# Fitting a nanobody to a UPF0033 domain

A cysteine, followed directly by a proline, sits in a loop leading into a helix of our target, a UPF0033 domain-containing protein from unclassified Pelagibacteraceae. The binder is a 116-residue nanobody with three variable loops, CDR1, CDR2 and CDR3.

Target sequence: MKKKEIKHLDTKGYECPIPVLKTKKYIKNLEKNSIIHIESDDKLSEYDFKNFCNENNYNLLSVNKINNIIHIKIKI

Starting nanobody: QLQLVESGGGLVQAGGSMRLSCAASGTTLDNYSGWHRQAPGKQRELVAKIFDGNIYYDDSVKGRFTISRDNTKNTVYLQMNSLKVEDTAVYYCAALDNDDGDEFYWGQGTQVTVSS

Structure prediction before any mutation:
């Protein structure tokens, strides 16, 4: 049985564009079809991650704002 | 070592224009270039950025400000038109300290004062 794993990356405390840049570096170490959950408290993160996914043909699975934290899930 | 030097600020009448420059040394501005501003008593805010080929403007400056970059001079510009008193602030150039994007480097800032 293969264990499915959601990768987590905490980028709270960083302003745009740093959350996306940290995610870009993190993805280089991941297999195709990996699912990544990013946490950010930067208000522009939804905009930045939409652009990032479009440019790289990644699937933006969800964006949820909970307690001033933006939770972004991406499938690469 | 990365250094950023802003220039071009000063006093201008409302409705006027001004162009800011930010010359970089020790790195390039190819990946990220941004302009921020801080008005008296307010927090620093993003004005415009170029990131990975995408340009963003804050809603308060859309249609009036234009960010651009000259790669041959390693310089980023902010053309400011139709200036308002509300645009009065210290304007800061921002760049990243390396390709990993861990921290911003800031310039010293240039004062823009818009009088009525």
């Amino acid at each position: 049985m293969k264990k499915k794993e959601i990768k987590h990356l905490d980028t709270k405390g960083y302003e745009c564009p740093i959350p996306v840049l940290k995610t870009k570096k993190y993805i280089k170490n991941l297999e195709k079809n990996s699912i990544i959950h990013i946490e950010s408290d930067d208000k522009l993160s939804e905009y930045d991650f939409k652009n990032f996914c479009n440019e790289n043909n990644y699937n933006l699975l969800s964006v949820n704002k909970i307690n001033n934290i933006i939770h972004i899930k991406i499938k690469i | 070592q990365l250094q950023l030097v802003e220039s071009g600020g000063g006093l201008v009448q409302a409705g006027g224009s001004m162009r800011l420059s930010c010359a970089a040394s020790g790195t390039t501005l190819d990946n990220y270039s941004g302009w921020h501003r801080q008005a008296p008593g307010k927090q620093r805010e993003l004005v415009a950025k170029i990131f990975d080929g995408n340009i963003y403007y804050d809603d308060s400056v859309k249609g009036r400000f234009t960010i651009s970059r000259d790669n041959t001079k390693n310089t980023v510009y902010l053309q400011m038109n139709s200036l308002k008193v509300e645009d009065t602030a210290v304007y800061y150039c921002a760049a990243l300290d390396n390709d990993d994007g861990d921290e911003f480097y800031w310039g010293q800032g240039t004062q823009v004062t818009v009088s009525s």

All structures and binding changes here are computed by a model, and none is measured. Residues are numbered sequentially along each chain, without an antibody numbering scheme. Each step mutates the best nanobody so far, called the reference, and is compared with it.

## Step 1: G101S

True or false: G101S strengthens binding to the target.

Prediction: True, binding improves. The starting nanobody cannot be placed reliably on the target, whereas the variant settles with Ser101 of CDR3 just brushing the target's Ile18. So faint a contact explains little, but serine is less flexible than glycine and may steady the loop. G101S is kept.

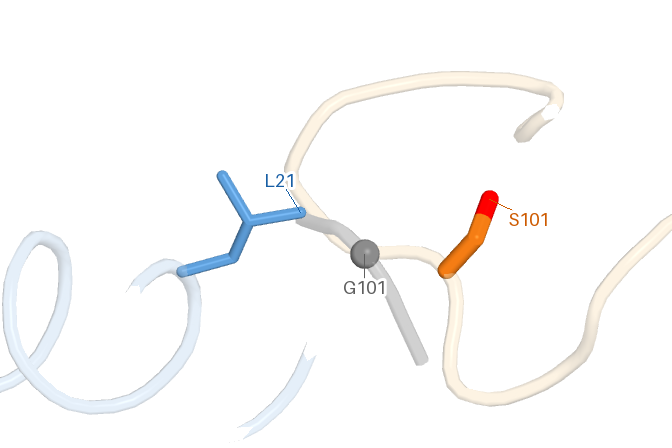
G101S near target Leu21, with the old residue in gray, the new one in orange and the target in blue. The close-ups each come from a single predicted structure, whose polar contacts are dashed; only those that persist from model to model count as bonds in the text.

## Step 2: D99E

Is binding impaired by D99E?

Prediction: No, it's preserved. In CDR3, Asp99 only grazes target Leu21, while the longer Glu99 rests against it and forms a salt bridge with target Lys24. However, the binder's Asp52 loses its own bridge to that lysine, so one charge pair may simply replace another. The reference stays.

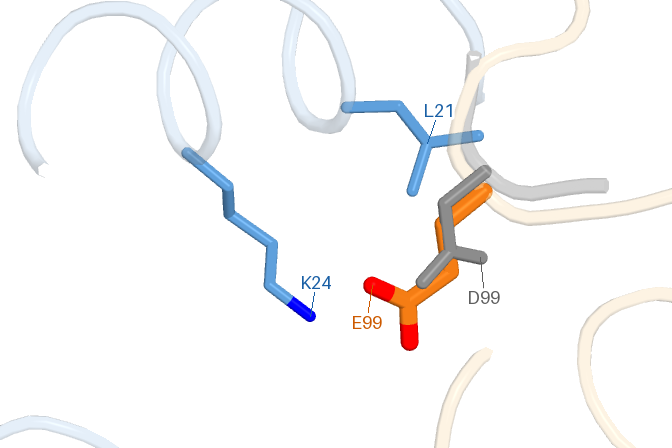
D99E with target Leu21 and Lys24.

## Step 3: F104L

True or false: relative to the reference, F104L would favor binding.

Prediction: False; binding would be about the same. Phe104 in CDR3 lies against target Pro17, and leucine touches both Pro17 and Ile18. Nearby contacts shuffle, with the binder's Leu96 moving from target Pro17 to Leu21. The two hydrophobic side chains seem to serve equally, and the mutation is set aside.

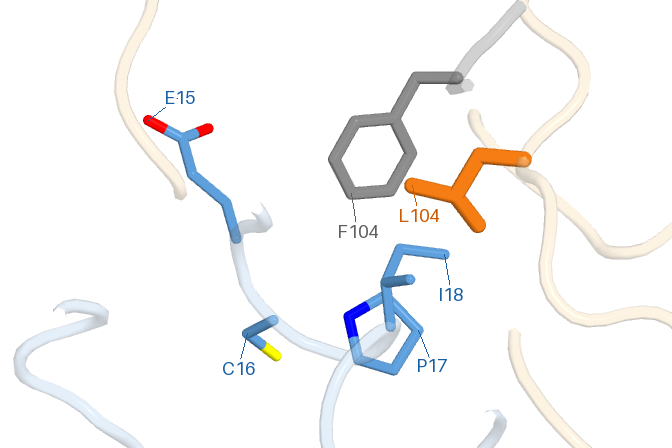
F104L with target Glu15, Cys16, Pro17 and Ile18.

## Step 4: D102E

True or false: D102E strengthens binding.

Prediction: False; binding is essentially unchanged. Asp102 in CDR3 already touches target Tyr14 and pairs with target Lys22. Glutamate, one carbon longer, adds a hydrogen bond to the tyrosine and packing against the lysine, yet these additions bring no clear gain. The reference keeps Asp102.

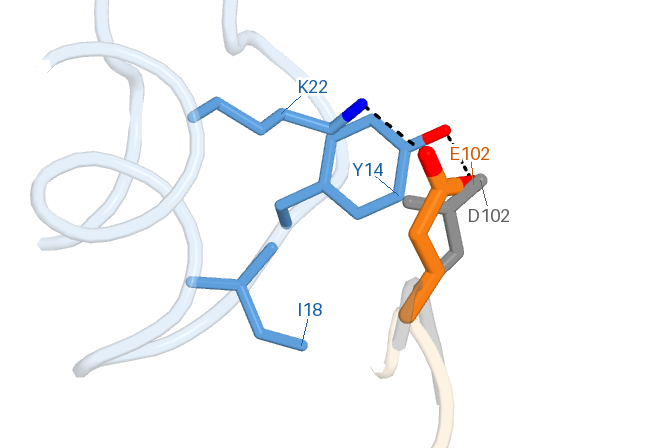
D102E with target Tyr14, Ile18 and Lys22.

## Step 5: K49V

Is binding impaired by K49V?

Prediction: Yes, severely. Lys49 in CDR2 lies against target Cys16 and forms a salt bridge with target Asp48. With valine, the model finds no dependable binding position. A short, uncharged side chain probably lacks both the reach and the charge this spot calls for, and Lys49 stays.

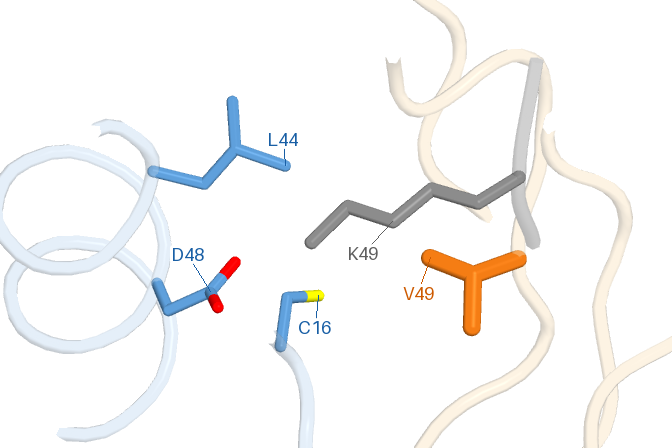
K49V with target Cys16, Leu44 and Asp48.

## Step 6: D99E/D102E/F104H

True or false: relative to the reference, D99E/D102E/F104H would favor binding.

Prediction: True, by a large margin. Where Phe104 met target Pro17, His104 fits against target Glu15 and Ile18 and hydrogen-bonds to the backbone of Cys16, which phenylalanine's ring cannot do. Glu99 rests on target Leu21, and Glu102 again engages target Tyr14 and Lys22. The binder's Tyr32 and Leu46 also gain contacts, with target Cys16 and Leu44 respectively.

Each glutamate is neutral alone, which points toward histidine, but this step cannot separate its effect from cooperation among the three. All three enter the reference.

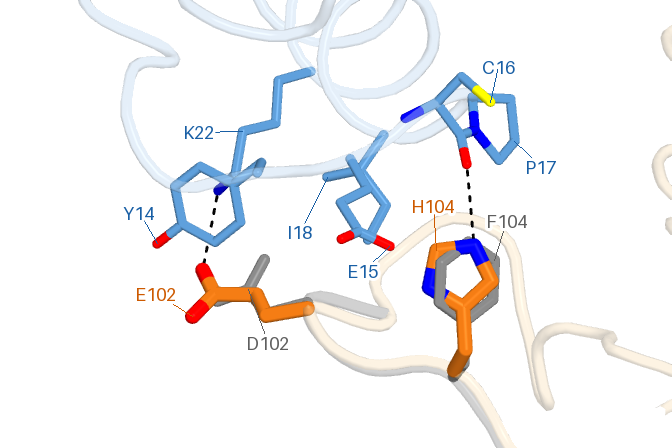
D102E and F104H with target Tyr14, Glu15, Cys16, Pro17, Ile18 and Lys22.

## Step 7: Y32N

True or false: Y32N strengthens binding.

Prediction: False; binding gets much weaker. Tyr32 in CDR1 covers target Cys16 and Pro17, and the asparagine variant has no trustworthy placement. Aromatic rings stack well on proline, and a small polar amide probably cannot replace that broad surface. The mutation is dropped.

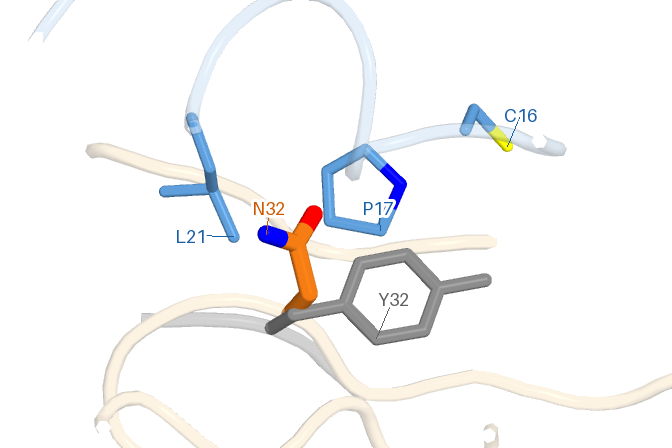
Y32N, overlaid on the earlier design's pose, with target Cys16, Pro17 and Leu21.

## Step 8: L29I

Is binding impaired by L29I?

Prediction: Not at all; it's enhanced. Leu29 in CDR1 has no lasting contact with the target, and Ile29 only skims target Leu21. Elsewhere, the binder's Asp52 no longer sits close to the like-charged target Glu55, while its Tyr32 loses touch with target Cys16. Eased repulsion may contribute, though the contacts offer no firm explanation. L29I is carried forward.

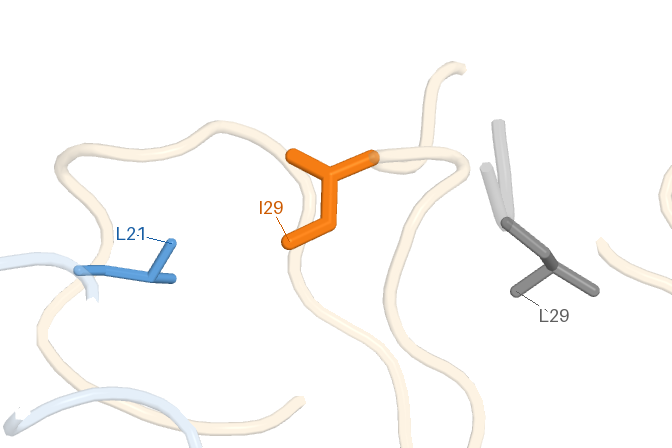
L29I near target Leu21, with the earlier binder overlaid on the variant's pose.

## Step 9: F51E/Y56R/H104W

True or false: relative to the reference, F51E/Y56R/H104W would favor binding.

Prediction: False; it would strongly disfavor binding. In CDR2, Phe51 covers target Pro17, Val20 and Leu21, and Tyr56 lies on target Leu44 and Tyr47. The variant puts charges at both largely hydrophobic spots, swaps His104 for a bulkier ring, and no longer docks convincingly. Any of the three could be responsible, and none is kept.

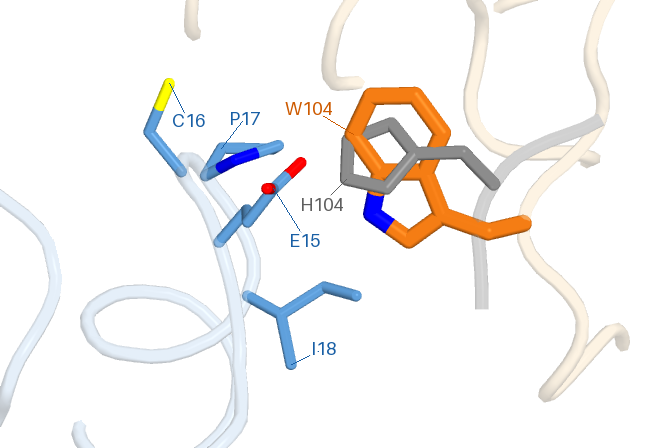
H104W, overlaid on the earlier design's pose, with target Glu15, Cys16, Pro17 and Ile18.

## Step 10: F51L/Y56R/E103D

True or false: F51L/Y56R/E103D strengthens binding.

Prediction: False; binding gets far weaker. Leu51 holds target Pro17 but loses Val20 and Leu21, and Arg56 holds target Tyr47 but loses Leu44. Position 103 in CDR3 grazes target Ile18 either way. Thinner hydrophobic packing is a plausible cause, though this step cannot divide the blame. The reference stands.

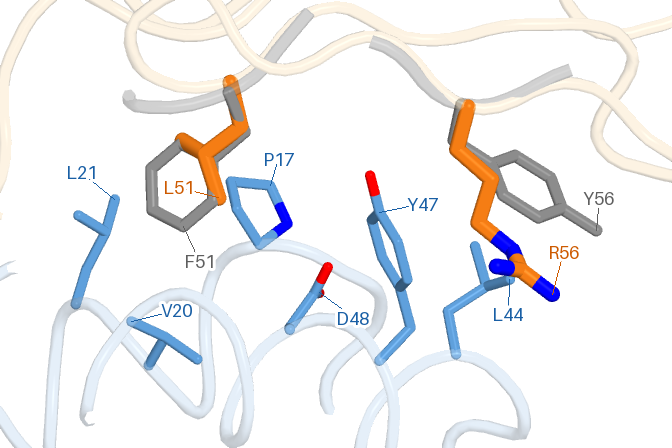
F51L and Y56R with target Pro17, Val20, Leu21, Leu44, Tyr47 and Asp48.

## Step 11: F51Y/E99P/D100I

Is binding impaired by F51Y/E99P/D100I?

Prediction: Yes, greatly. No reliable complex emerges, so we can reason only from the old contacts. Tyr51 would bring a hydroxyl to a hydrophobic patch, Pro99 would constrain the CDR3 backbone, and Ile100 cannot reproduce the salt bridge from Asp100 to target Lys25. These effects remain entangled, and the set is discarded.

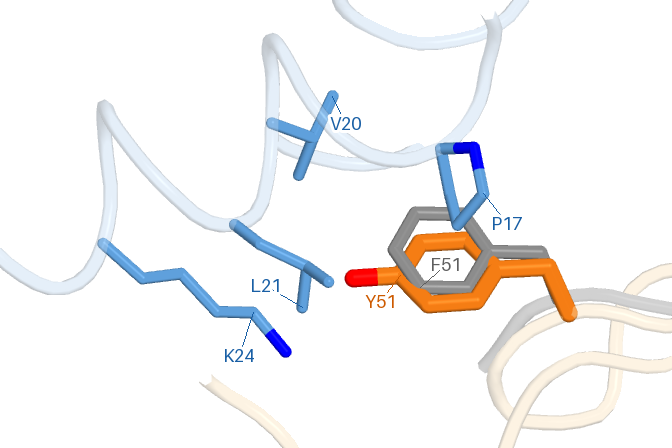
F51Y with target Pro17, Val20, Leu21 and Lys24.

## Step 12: F51L

True or false: relative to the reference, F51L alone would favor binding.

Prediction: False; it would sharply disfavor binding. Leucine again reaches only target Pro17, giving up Val20 and Leu21, and the neighboring binder Asp52 loses its bridge to target Lys24. Hydrophobicity alone appears insufficient: the patch seems to suit a broad, wholly nonpolar ring. Phe51 stays.

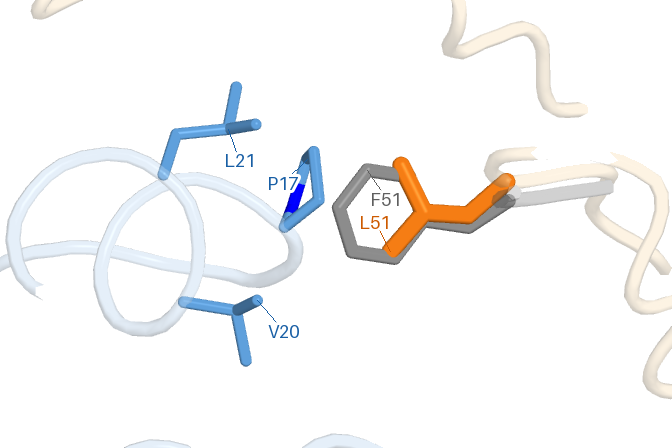
F51L with target Pro17, Val20 and Leu21.

## Step 13: H104L

True or false: H104L strengthens binding.

Prediction: False; binding gets much weaker. Leu104 touches target Pro17 but gives up histidine's contacts with Glu15 and Ile18 and its hydrogen bond to the Cys16 backbone. The binder's Asp100 and Glu102 also lose polar links to target Lys25 and Tyr14, respectively. This supports a central role for histidine in step 6, perhaps as an anchor for CDR3. His104 is retained.

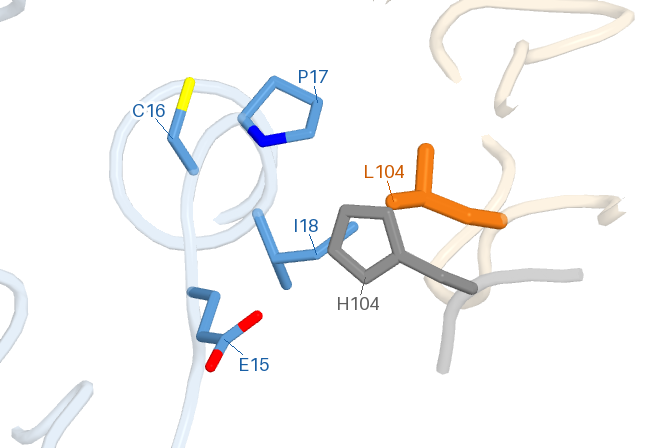
H104L with target Glu15, Cys16, Pro17 and Ile18.

## Step 14: Y32H

Is binding impaired by Y32H?

Prediction: Yes, badly. His32 touches target Pro17 just as tyrosine does, but its surroundings shift. Despite new hydrogen bonds to the target's loop, the binder's Lys49 loses its bridge to target Asp48, and its Phe51 slips off target Pro17 and Val20. Tyrosine's larger ring may help keep those residues seated, and it remains in the reference.

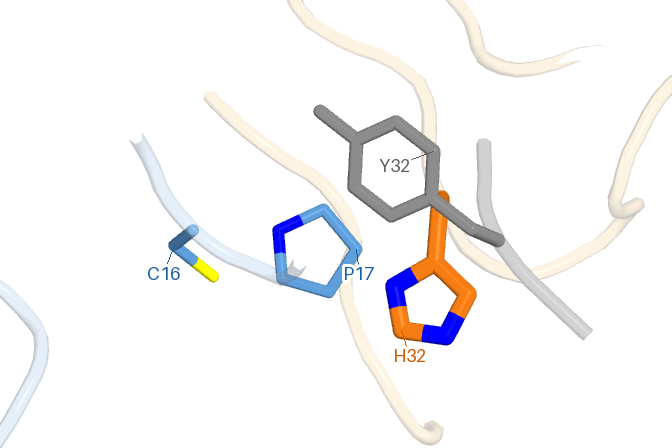
Y32H with target Cys16 and Pro17.

## Step 15: H104P

True or false: relative to the reference, H104P would favor binding.

Prediction: False; it would disfavor binding. Proline only brushes target Pro17 and Ile18 and cannot donate a hydrogen bond to Cys16, which fits the idea of a lost anchor. The contacts do not explain why the setback is smaller than with leucine. The mutation is left out.

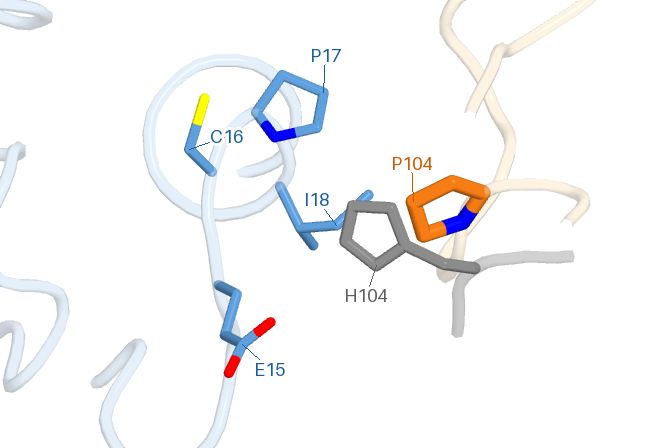
H104P with target Glu15, Cys16, Pro17 and Ile18.

## Step 16: E99P

True or false: E99P strengthens binding.

Prediction: False; binding gets weaker. In the current reference Glu99 only skims target Leu21, and proline does the same. Next door, however, the binder's Asp100 loses its packing against target Lys25. Since aspartate and glutamate are both tolerated at position 99, proline's rigid backbone may be distorting CDR3. Glu99 stays.

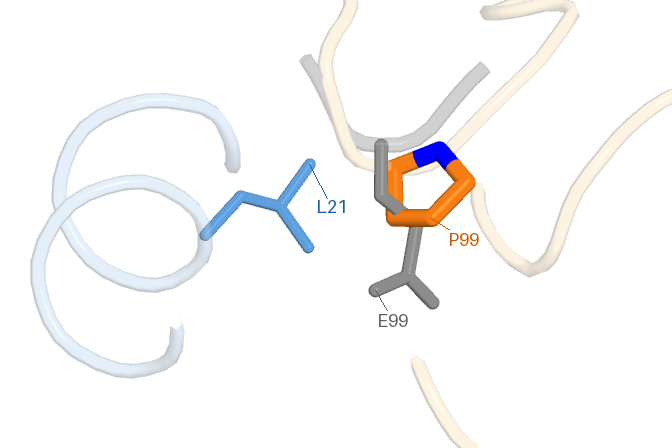
E99P with target Leu21.

## Step 17: Y56R

Is binding impaired by Y56R alone?

Prediction: Yes, heavily. Arg56 keeps tyrosine's contact with target Tyr47 but loses Leu44. Over in CDR3, Leu96 and Asp100 lose their packing on target Ile18 and Lys25. A flexible, charged chain probably fits this spot less well than a flat ring, and Tyr56 is retained.

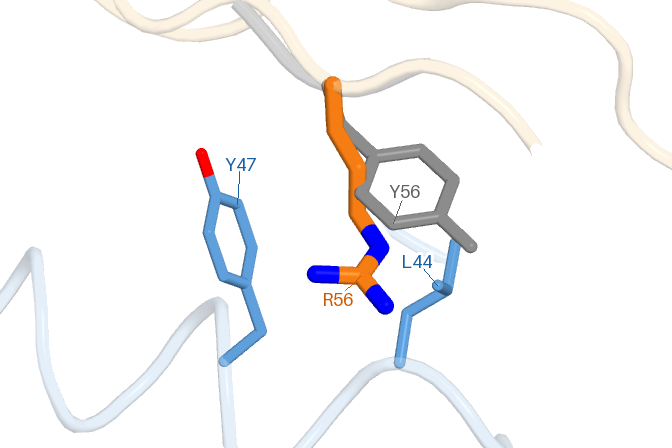
Y56R with target Leu44 and Tyr47.

## Step 18: Y32R/N54L/D100L

True or false: relative to the reference, Y32R/N54L/D100L would favor binding.

Prediction: False; it would strongly disfavor binding. Each CDR gives up a contacting residue: Tyr32 on target Pro17, Asn54 on target Asn51, and Asp100 on target Lys25. The model cannot place the variant with confidence. Earlier steps make the loss of Tyr32 a suspect, but it is not isolated here. None of the mutations is adopted.

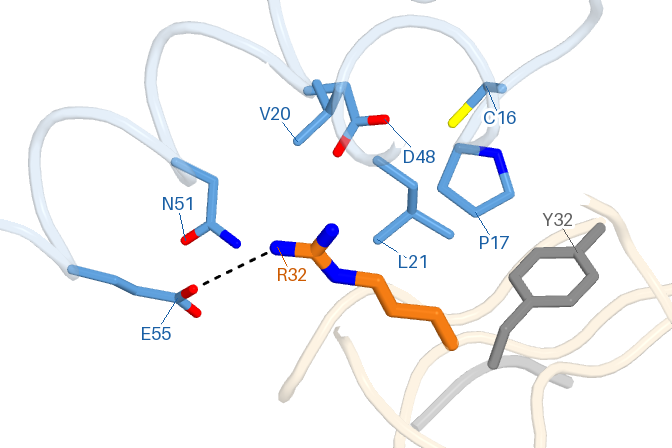
Y32R with target Cys16, Pro17, Val20, Leu21, Asp48, Asn51 and Glu55.

## Step 19: D52N

True or false: D52N strengthens binding.

Prediction: False; binding is essentially unchanged. Asp52 in CDR2 pairs with target Lys24, whereas neutral Asn52 merely grazes target Glu55. The binder's Glu99 takes over the bridge to that lysine, echoing step 2 and suggesting that either acid can serve. The reference keeps Asp52.

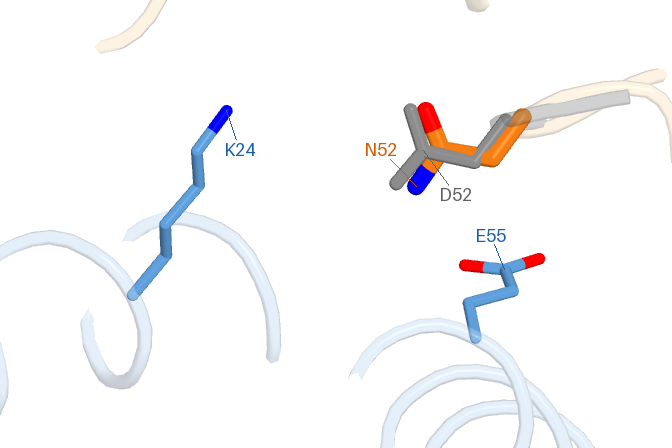
D52N with target Lys24 and Glu55.

## The final design

The best design is the reference established in step 8, carrying L29I/D99E/G101S/D102E/F104H. It is predicted to bind far better than the starting nanobody, and its interface is modelled with confidence.

Final sequence: QLQLVESGGGLVQAGGSMRLSCAASGTTIDNYSGWHRQAPGKQRELVAKIFDGNIYYDDSVKGRFTISRDNTKNTVYLQMNSLKVEDTAVYYCAALDNEDSEEHYWGQGTQVTVSS

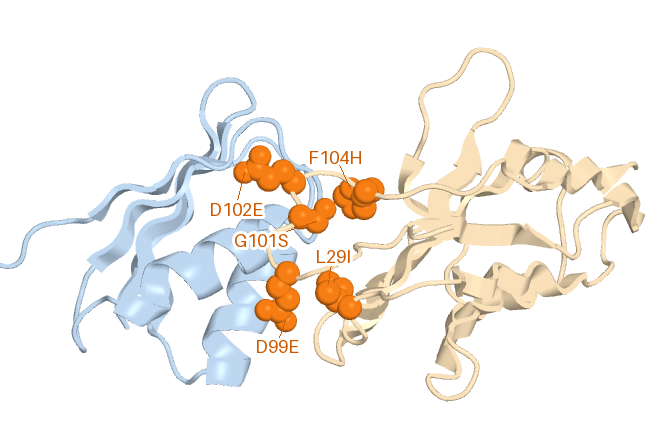
The whole final complex, with the target in pale blue, the binder in pale orange and the side chains that differ from the start as orange spheres.

## What this target wants from a binder

The predictions favor aromatic rings over the target's hydrophobic surfaces. The binder's Phe51 spans target Pro17, Val20 and Leu21, its Tyr32 also rests on Pro17, and its Tyr56 lies on target Leu44 and Tyr47. At binder position 104 they favor histidine, which combines packing with a hydrogen bond to the target's Cys16 backbone.

Around this core, the modelled interface matches charges. Binder position 49 appears to need a long, positive side chain for target Asp48. The binder's Asp100, Glu102 and Asp52 meet target Lys25, Lys22 and Lys24, respectively, although Glu99 can stand in for Asp52. Ser101 and Ile29 improve predicted binding while hardly touching the target, perhaps by shaping their loops. Other contacts, such as binder Arg44 with target Glu15 and binder Leu96 with target Pro17 and Ile18, remain untested by mutation.

The predictions argue against smaller side chains at binder positions 32, 49 and 51, arginine at 56, proline at 99, and leucine or proline in place of His104. They favor keeping the rings and Lys49 in place, and give little reward for a new salt bridge that merely displaces an existing one.